# Editing a nanobody against a response regulator receiver domain

The surface this nanobody covers is formed by two helices and their adjoining loops, largely nonpolar but with a few polar and charged side chains. It belongs to a response regulator receiver domain-containing protein from Pseudoxanthomonas. All structures and binding effects here are predictions, not experimental observations.

Target: MTDARRLLLIDDEVDLLDILSDAFEIAGFEVVTAIDGQKAMACLHDGTHFDVVISDVAMPGNISGIDVAREAAALYPDARVILASGHPRAELPPLPDRVRYLPKPYRVTQLLQTINAAD

Starting nanobody: EVQLVESGGGLVQPGGSLRLSCAASGFTISTYIMAWFRQAPGKEREFVAESVRKTYLYYGASVVGRFTMSRDDSKNTVYLQMNSLRAEDTAVYYCAALDLSSGHYKYDYWGQGTLVTVSS

Numbering is sequential along each chain. Every edit is in the binder, and each mutant is built on and compared with the template, the best design so far.

## Tyr58Thr + Leu100Phe + Tyr105Asp

Tyr58 in CDR2 lies along target Pro105, Tyr106 and Arg107. In CDR3, Leu100 touches target Ala23, Ile26 and Ala27, while Tyr105 meets target Ala27, Leu112 and Asn116.

Predicted binding is about the same, and the template stays. Thr58 keeps only target Arg107, Phe100 reaches target Phe24, Val108 and Leu112, and Asp105 hydrogen-bonds to target Asn116. Gains and losses may cancel.

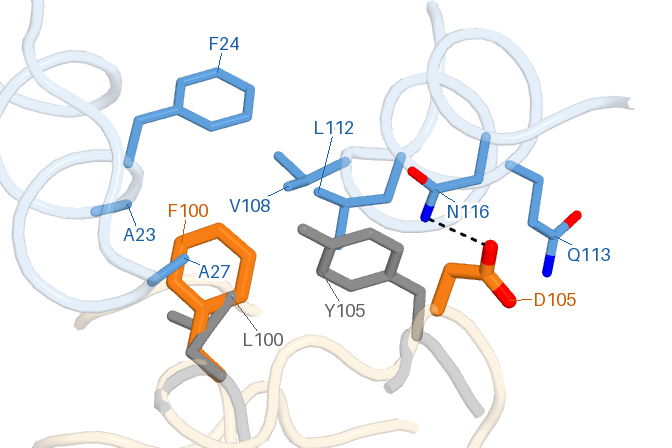
Tyr105Asp and Leu100Phe (old side chains gray, new orange) with target Phe24, Leu112 and Asn116 (blue). Dashes in these pictures mark polar contacts in a single prediction; the text goes by what most predictions agree on, which may be fewer bonds.

## Leu100Phe + Tyr105Phe

Leu100 rests on the target's Ala23 helix, and Tyr105 spans both helices.

The calculation strongly disfavors this mutant and finds no reliable pose. Phe100 was accommodated beside Asp105, so two rings together may crowd the site.

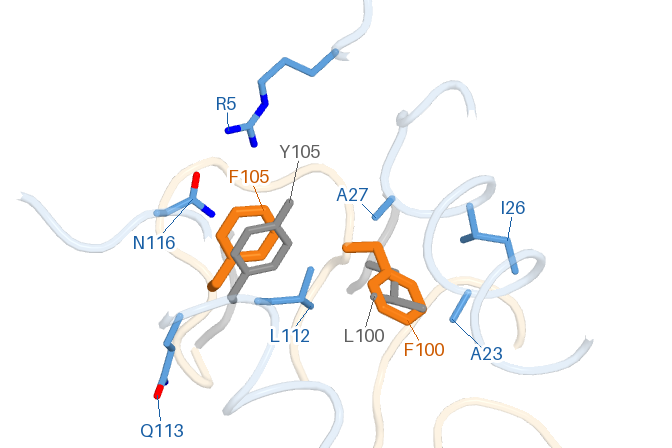
Tyr105Phe and Leu100Phe near target Ala23, Ala27 and Leu112.

## Tyr56Phe

Tyr56 in CDR2 contacts target Leu16, Ile19 and Val108 and hydrogen-bonds to the backbone of target Tyr106.

The calculation is essentially indifferent, so the template stands. Phe56 keeps the packing without the hydrogen bond, suggesting that the hydroxyl adds little.

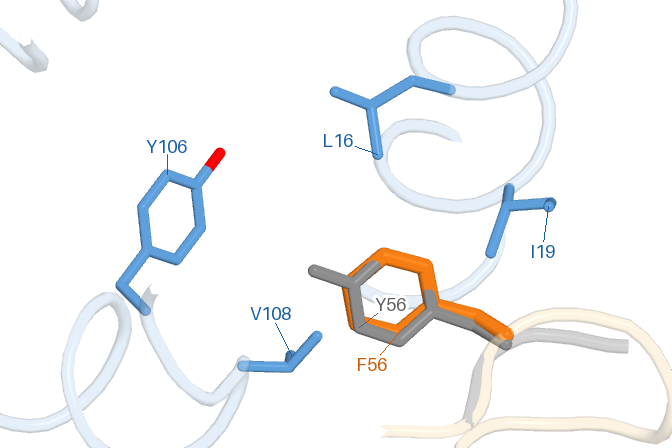
Tyr56Phe among target Leu16, Ile19, Tyr106 and Val108.

## Gly103Pro + Tyr105Trp

Gly103 in CDR3 grazes target Asn116, which Tyr105 also contacts, along with target Ala27 and Leu112.

The modelled interface improves, and this becomes the template. Trp105 adds target Phe29 and Ile115, and the Pro103 backbone hydrogen-bonds to target Asn116. The indole probably fills the space between the helices better, while proline may stiffen the loop, but their shares are not separated here.

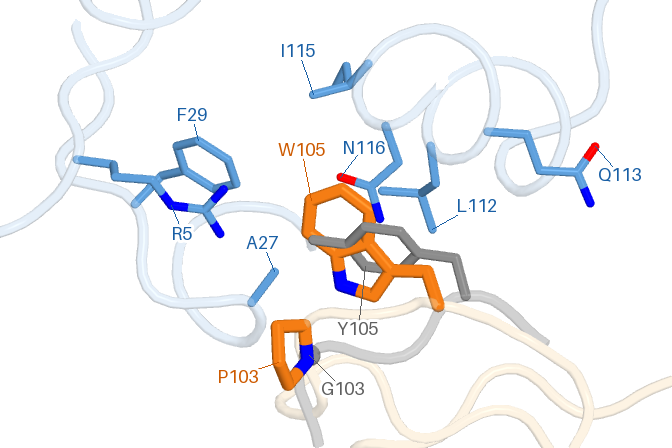
Tyr105Trp and Gly103Pro with target Phe29, Ile115 and Asn116.

## Tyr58Gln + Leu100Ile + Trp105Met

Tyr58 covers the target's Arg107 loop, Leu100 meets target Ala23 and Ile26, and Trp105 bridges the helices.

These edits are predicted to impair binding severely, leaving no dependable pose. Removing two aromatic surfaces at once is a plausible cause.

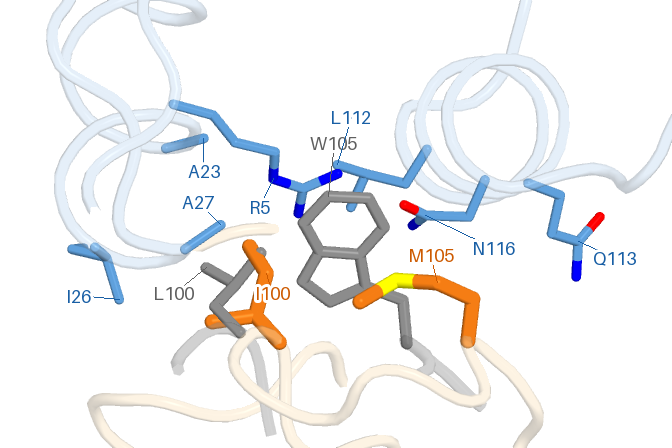
Trp105Met and Leu100Ile beside target Ala23, Ile26 and Leu112.

## Ser101Tyr + Trp105Leu

Ser101 in CDR3 brushes target Ile26, and Trp105 sits against target Ala27, Phe29, Leu112, Ile115 and Asn116.

The mutant is heavily disfavored by the calculation and cannot be placed with confidence. Leucine may be too small to replace the indole, or Tyr101 too bulky.

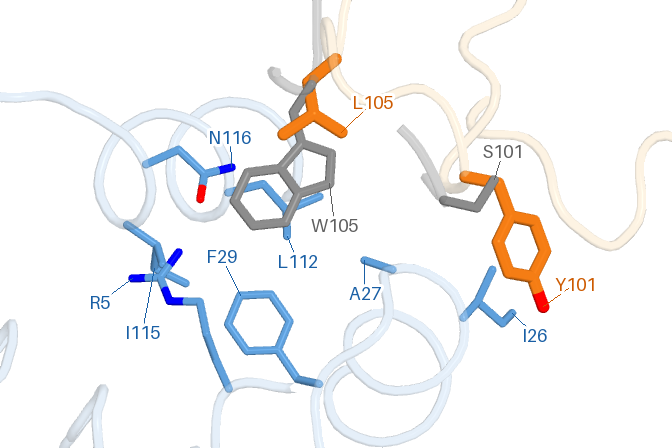
Trp105Leu and Ser101Tyr near target Ile26, Phe29 and Ile115.

## Thr55Tyr + Leu100Ala

Thr55 in CDR2 just reaches target Ile19, while Leu100 covers target Ala23 and Ile26.

The modelled interface deteriorates sharply. Tyr55 remains peripheral, Ala100 loses target Ala23, and binder Glu50 loses its salt bridge to target Arg107 and its bond to the target Thr109 backbone. A gap left at position 100 may unsettle the wider interface.

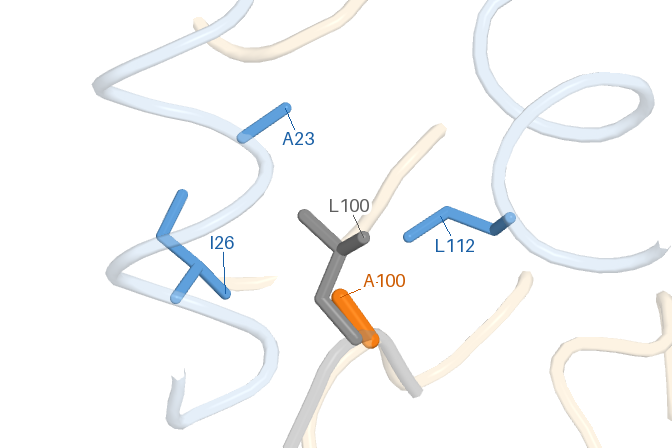
Leu100Ala with target Ala23, Ile26 and Leu112.

## Glu50Leu + Tyr107Lys

Glu50 in CDR2 pairs with target Arg107 and hydrogen-bonds to the backbone of target Val108 and Thr109, plus the threonine's side chain. Binder Tyr107, in CDR3, leans on that same threonine.

The pair is predicted to impair binding greatly, and no convincing pose emerges. The carboxylate probably caps exposed amides at the start of the target helix, which leucine cannot do. Lysine also brings positive charge near the target arginine.

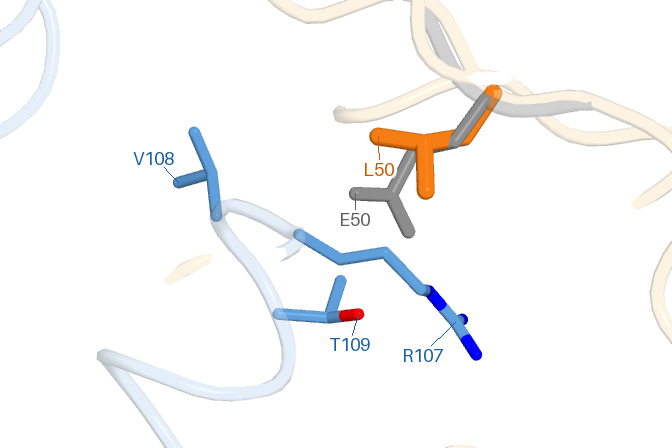
Glu50Leu, laid onto the template's pose, with target Arg107, Val108 and Thr109.

## Trp105Phe

This edit changes only Trp105, whose contacts include target Phe29 and Ile115.

The calculation disfavors it. Phe105 retains target Ala27, Leu112 and Asn116 but misses the other two, suggesting that the indole's extra reach matters.

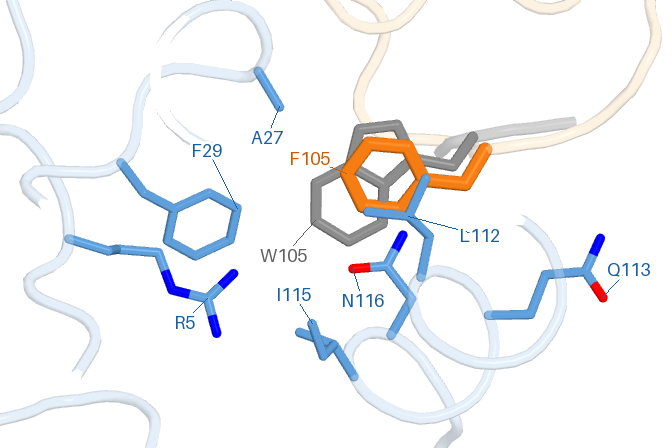
Trp105Phe among target Ala27, Phe29, Leu112 and Ile115.

## Leu98Phe + Tyr107Ala

Both CDR3 residues face target Thr109, Leu98 glancingly and Tyr107 more fully.

The modelled interface deteriorates badly. Phe98 now meets the threonine, but Ala107 has no lasting contact, the Glu50 salt bridge goes, and Trp105 loses target Ile115. A ring at 98 apparently cannot substitute for one at 107.

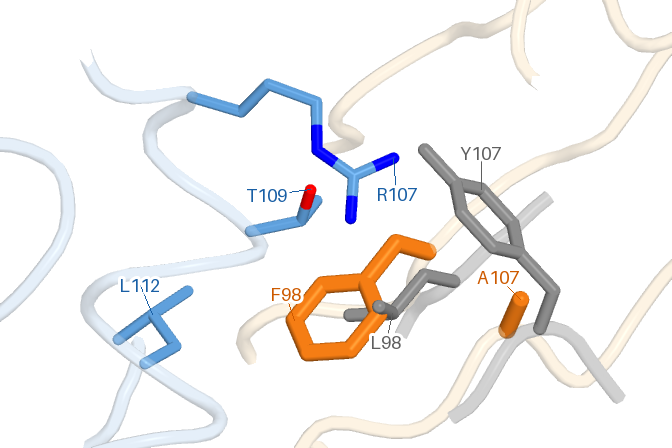
Leu98Phe and Tyr107Ala near target Arg107, Thr109 and Leu112.

## Ser30Arg + Ser101Ala + Tyr107Phe

Ser30 in CDR1 has no persistent target contact, Ser101 skims target Ile26, and Tyr107 rests on target Thr109.

Together the edits are predicted to improve binding, and all three enter the template. Arg30 still has no steady partner, Ala101 lightly touches target Ile26 and Ala27, and Phe107 keeps the threonine. These nearly unchanged contacts do not explain the gain.

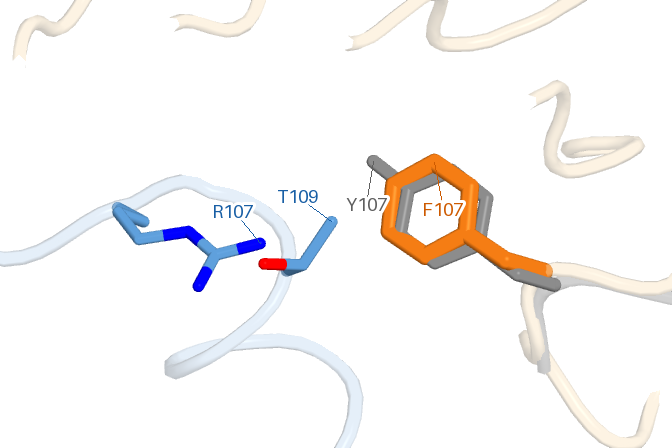
Tyr107Phe beside target Arg107 and Thr109.

## Trp105Phe on the updated template

Trp105 still spans the target helices, reaching target Phe29 and Ile115.

The modelled interface deteriorates, as it did before. Phe105 again loses both contacts, and its backbone hydrogen bond to target Gln113 seems insufficient compensation.

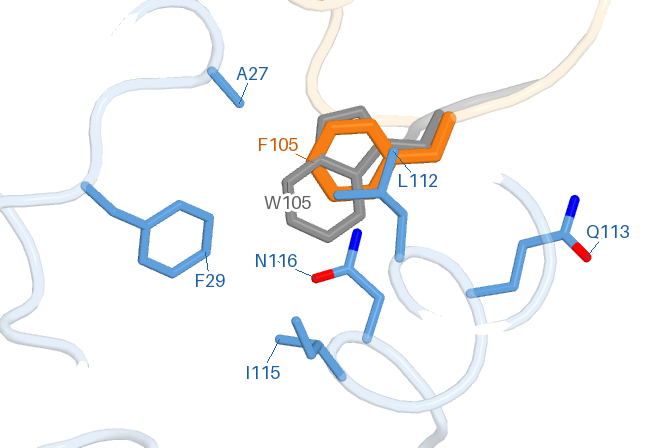
Trp105Phe with target Phe29, Gln113 and Ile115.

## Val52Leu

Val52 in CDR2 sits against target Val108.

The edit is strongly favored by the calculation and joins the template. Leu52 contacts target Ala23 instead. Binder Tyr56 leaves target Leu16 and shifts its hydrogen bond from the target backbone at Tyr106 to Val108, while the binder His104 backbone bonds to target Asn116. The longer side chain may reseat the nanobody slightly. The Glu50 salt bridge disappears, so that pairing looks dispensable.

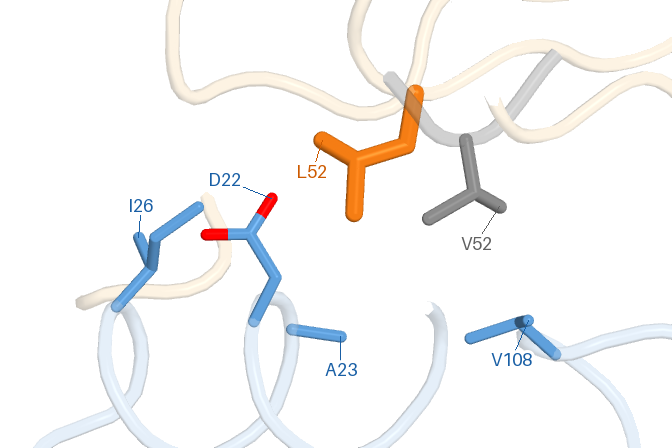
Val52Leu near target Ala23, Ile26 and Val108.

## Glu50Ile + Pro103Leu

Glu50 hydrogen-bonds to target Val108 and Thr109, and the Pro103 backbone to target Asn116.

Binding is predicted to be severely impaired, with no trustworthy pose. Isoleucine cannot replace the carboxylate's hydrogen bonds, and losing proline may also loosen CDR3.

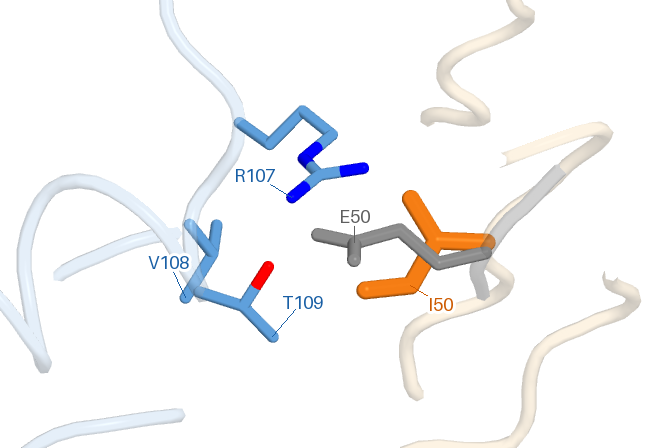
Glu50Ile, superimposed on the template's pose, with target Arg107, Val108 and Thr109.

## Ile33Phe + Glu50Tyr

Ile33 in CDR1 touches target Val108 and Thr109, the residues that Glu50 holds.

The calculation strongly disfavors the mutant and leaves its placement uncertain. Two rings may overfill this spot. Every mutant lacking Glu50 has fared similarly, although each carries a second edit.

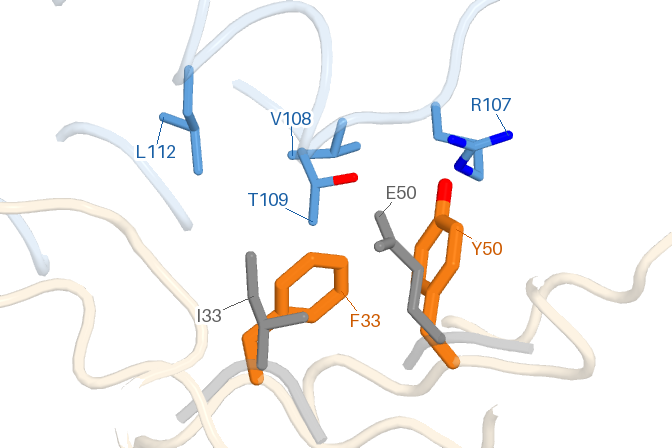
Glu50Tyr and Ile33Phe beside target Arg107, Val108 and Thr109.

## Arg53Ser + Leu98Val

Arg53 in CDR2 forms a salt bridge with target Asp22, and Leu98 grazes target Thr109 and Leu112.

These edits are predicted to impair binding. Ser53 merely brushes target Ile19, Val98 stays marginal, and the hydrogen bonds from binder Tyr56 and His104 vanish. Losing the charge pair is a likely cause, even though the Glu50 salt bridge returns.

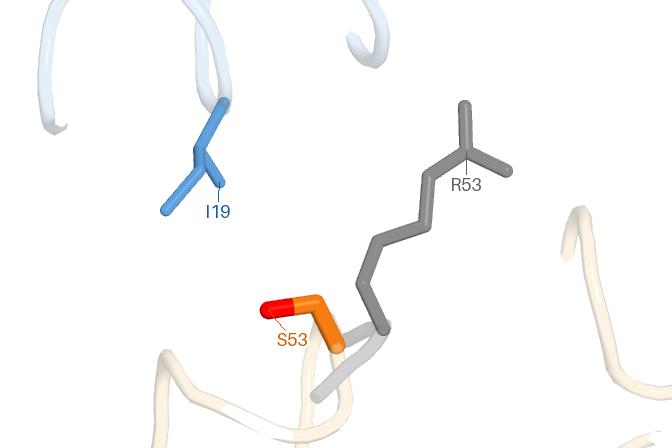
Arg53Ser near target Ile19, with the old binder laid onto the new pose.

## Ile29Phe + Thr55Asp + Lys106Ile

Binder Ile29 in CDR1 and Lys106 in CDR3 make no sustained target contact, and Thr55 skims target Ile19.

The mutant is disfavored by the calculation. The new residues remain just as peripheral, while binder Tyr56 loses its bond to target Val108 and Glu50 regains its salt bridge. The edited residues' own contacts offer no explanation.

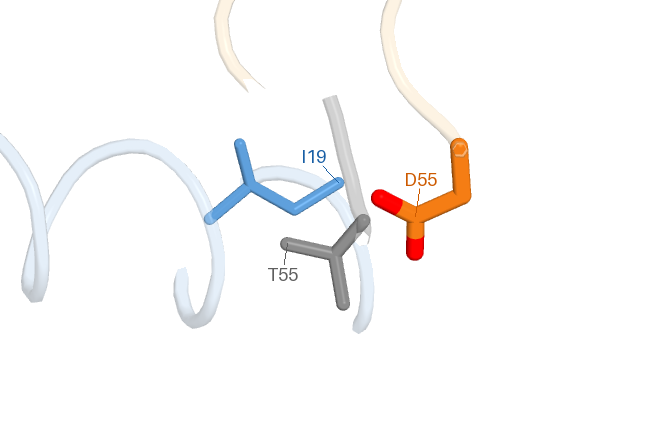
Thr55Asp beside target Ile19.

## The final design and what the target wants

The best design carries Ser30Arg + Val52Leu + Ser101Ala + Gly103Pro + Tyr105Trp + Tyr107Phe and is predicted to bind far better than the start, in a confidently modelled pose.

Final nanobody: EVQLVESGGGLVQPGGSLRLSCAASGFTIRTYIMAWFRQAPGKEREFVAESLRKTYLYYGASVVGRFTMSRDDSKNTVYLQMNSLRAEDTAVYYCAALDLASPHWKFDYWGQGTLVTVSS

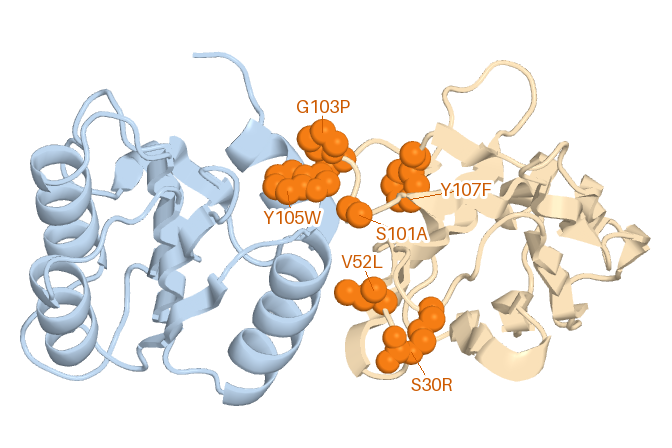
The final complex, with the target pale blue, the binder pale orange and the changed side chains as orange spheres.

The predictions favor nonpolar side chains sized to fit across the two helices. The clearest cases, each supported by a single edit, are binder Leu52 against target Ala23 and binder Trp105 reaching target Phe29 and Ile115. With less certainty, they favor a substantial hydrophobe at binder position 100 and aromatic rings at 56 and 107, where hydroxyls appear optional.

Among polar contacts, they favor keeping binder Glu50 at the start of the target's Val108 helix, apparently more for its hydrogen bonds than its salt bridge, and binder Arg53 opposite target Asp22. They argue against replacing those charges, trading Trp105 for a smaller hydrophobe, cutting positions 100 or 107 to alanine, or placing phenylalanine at both 100 and 105.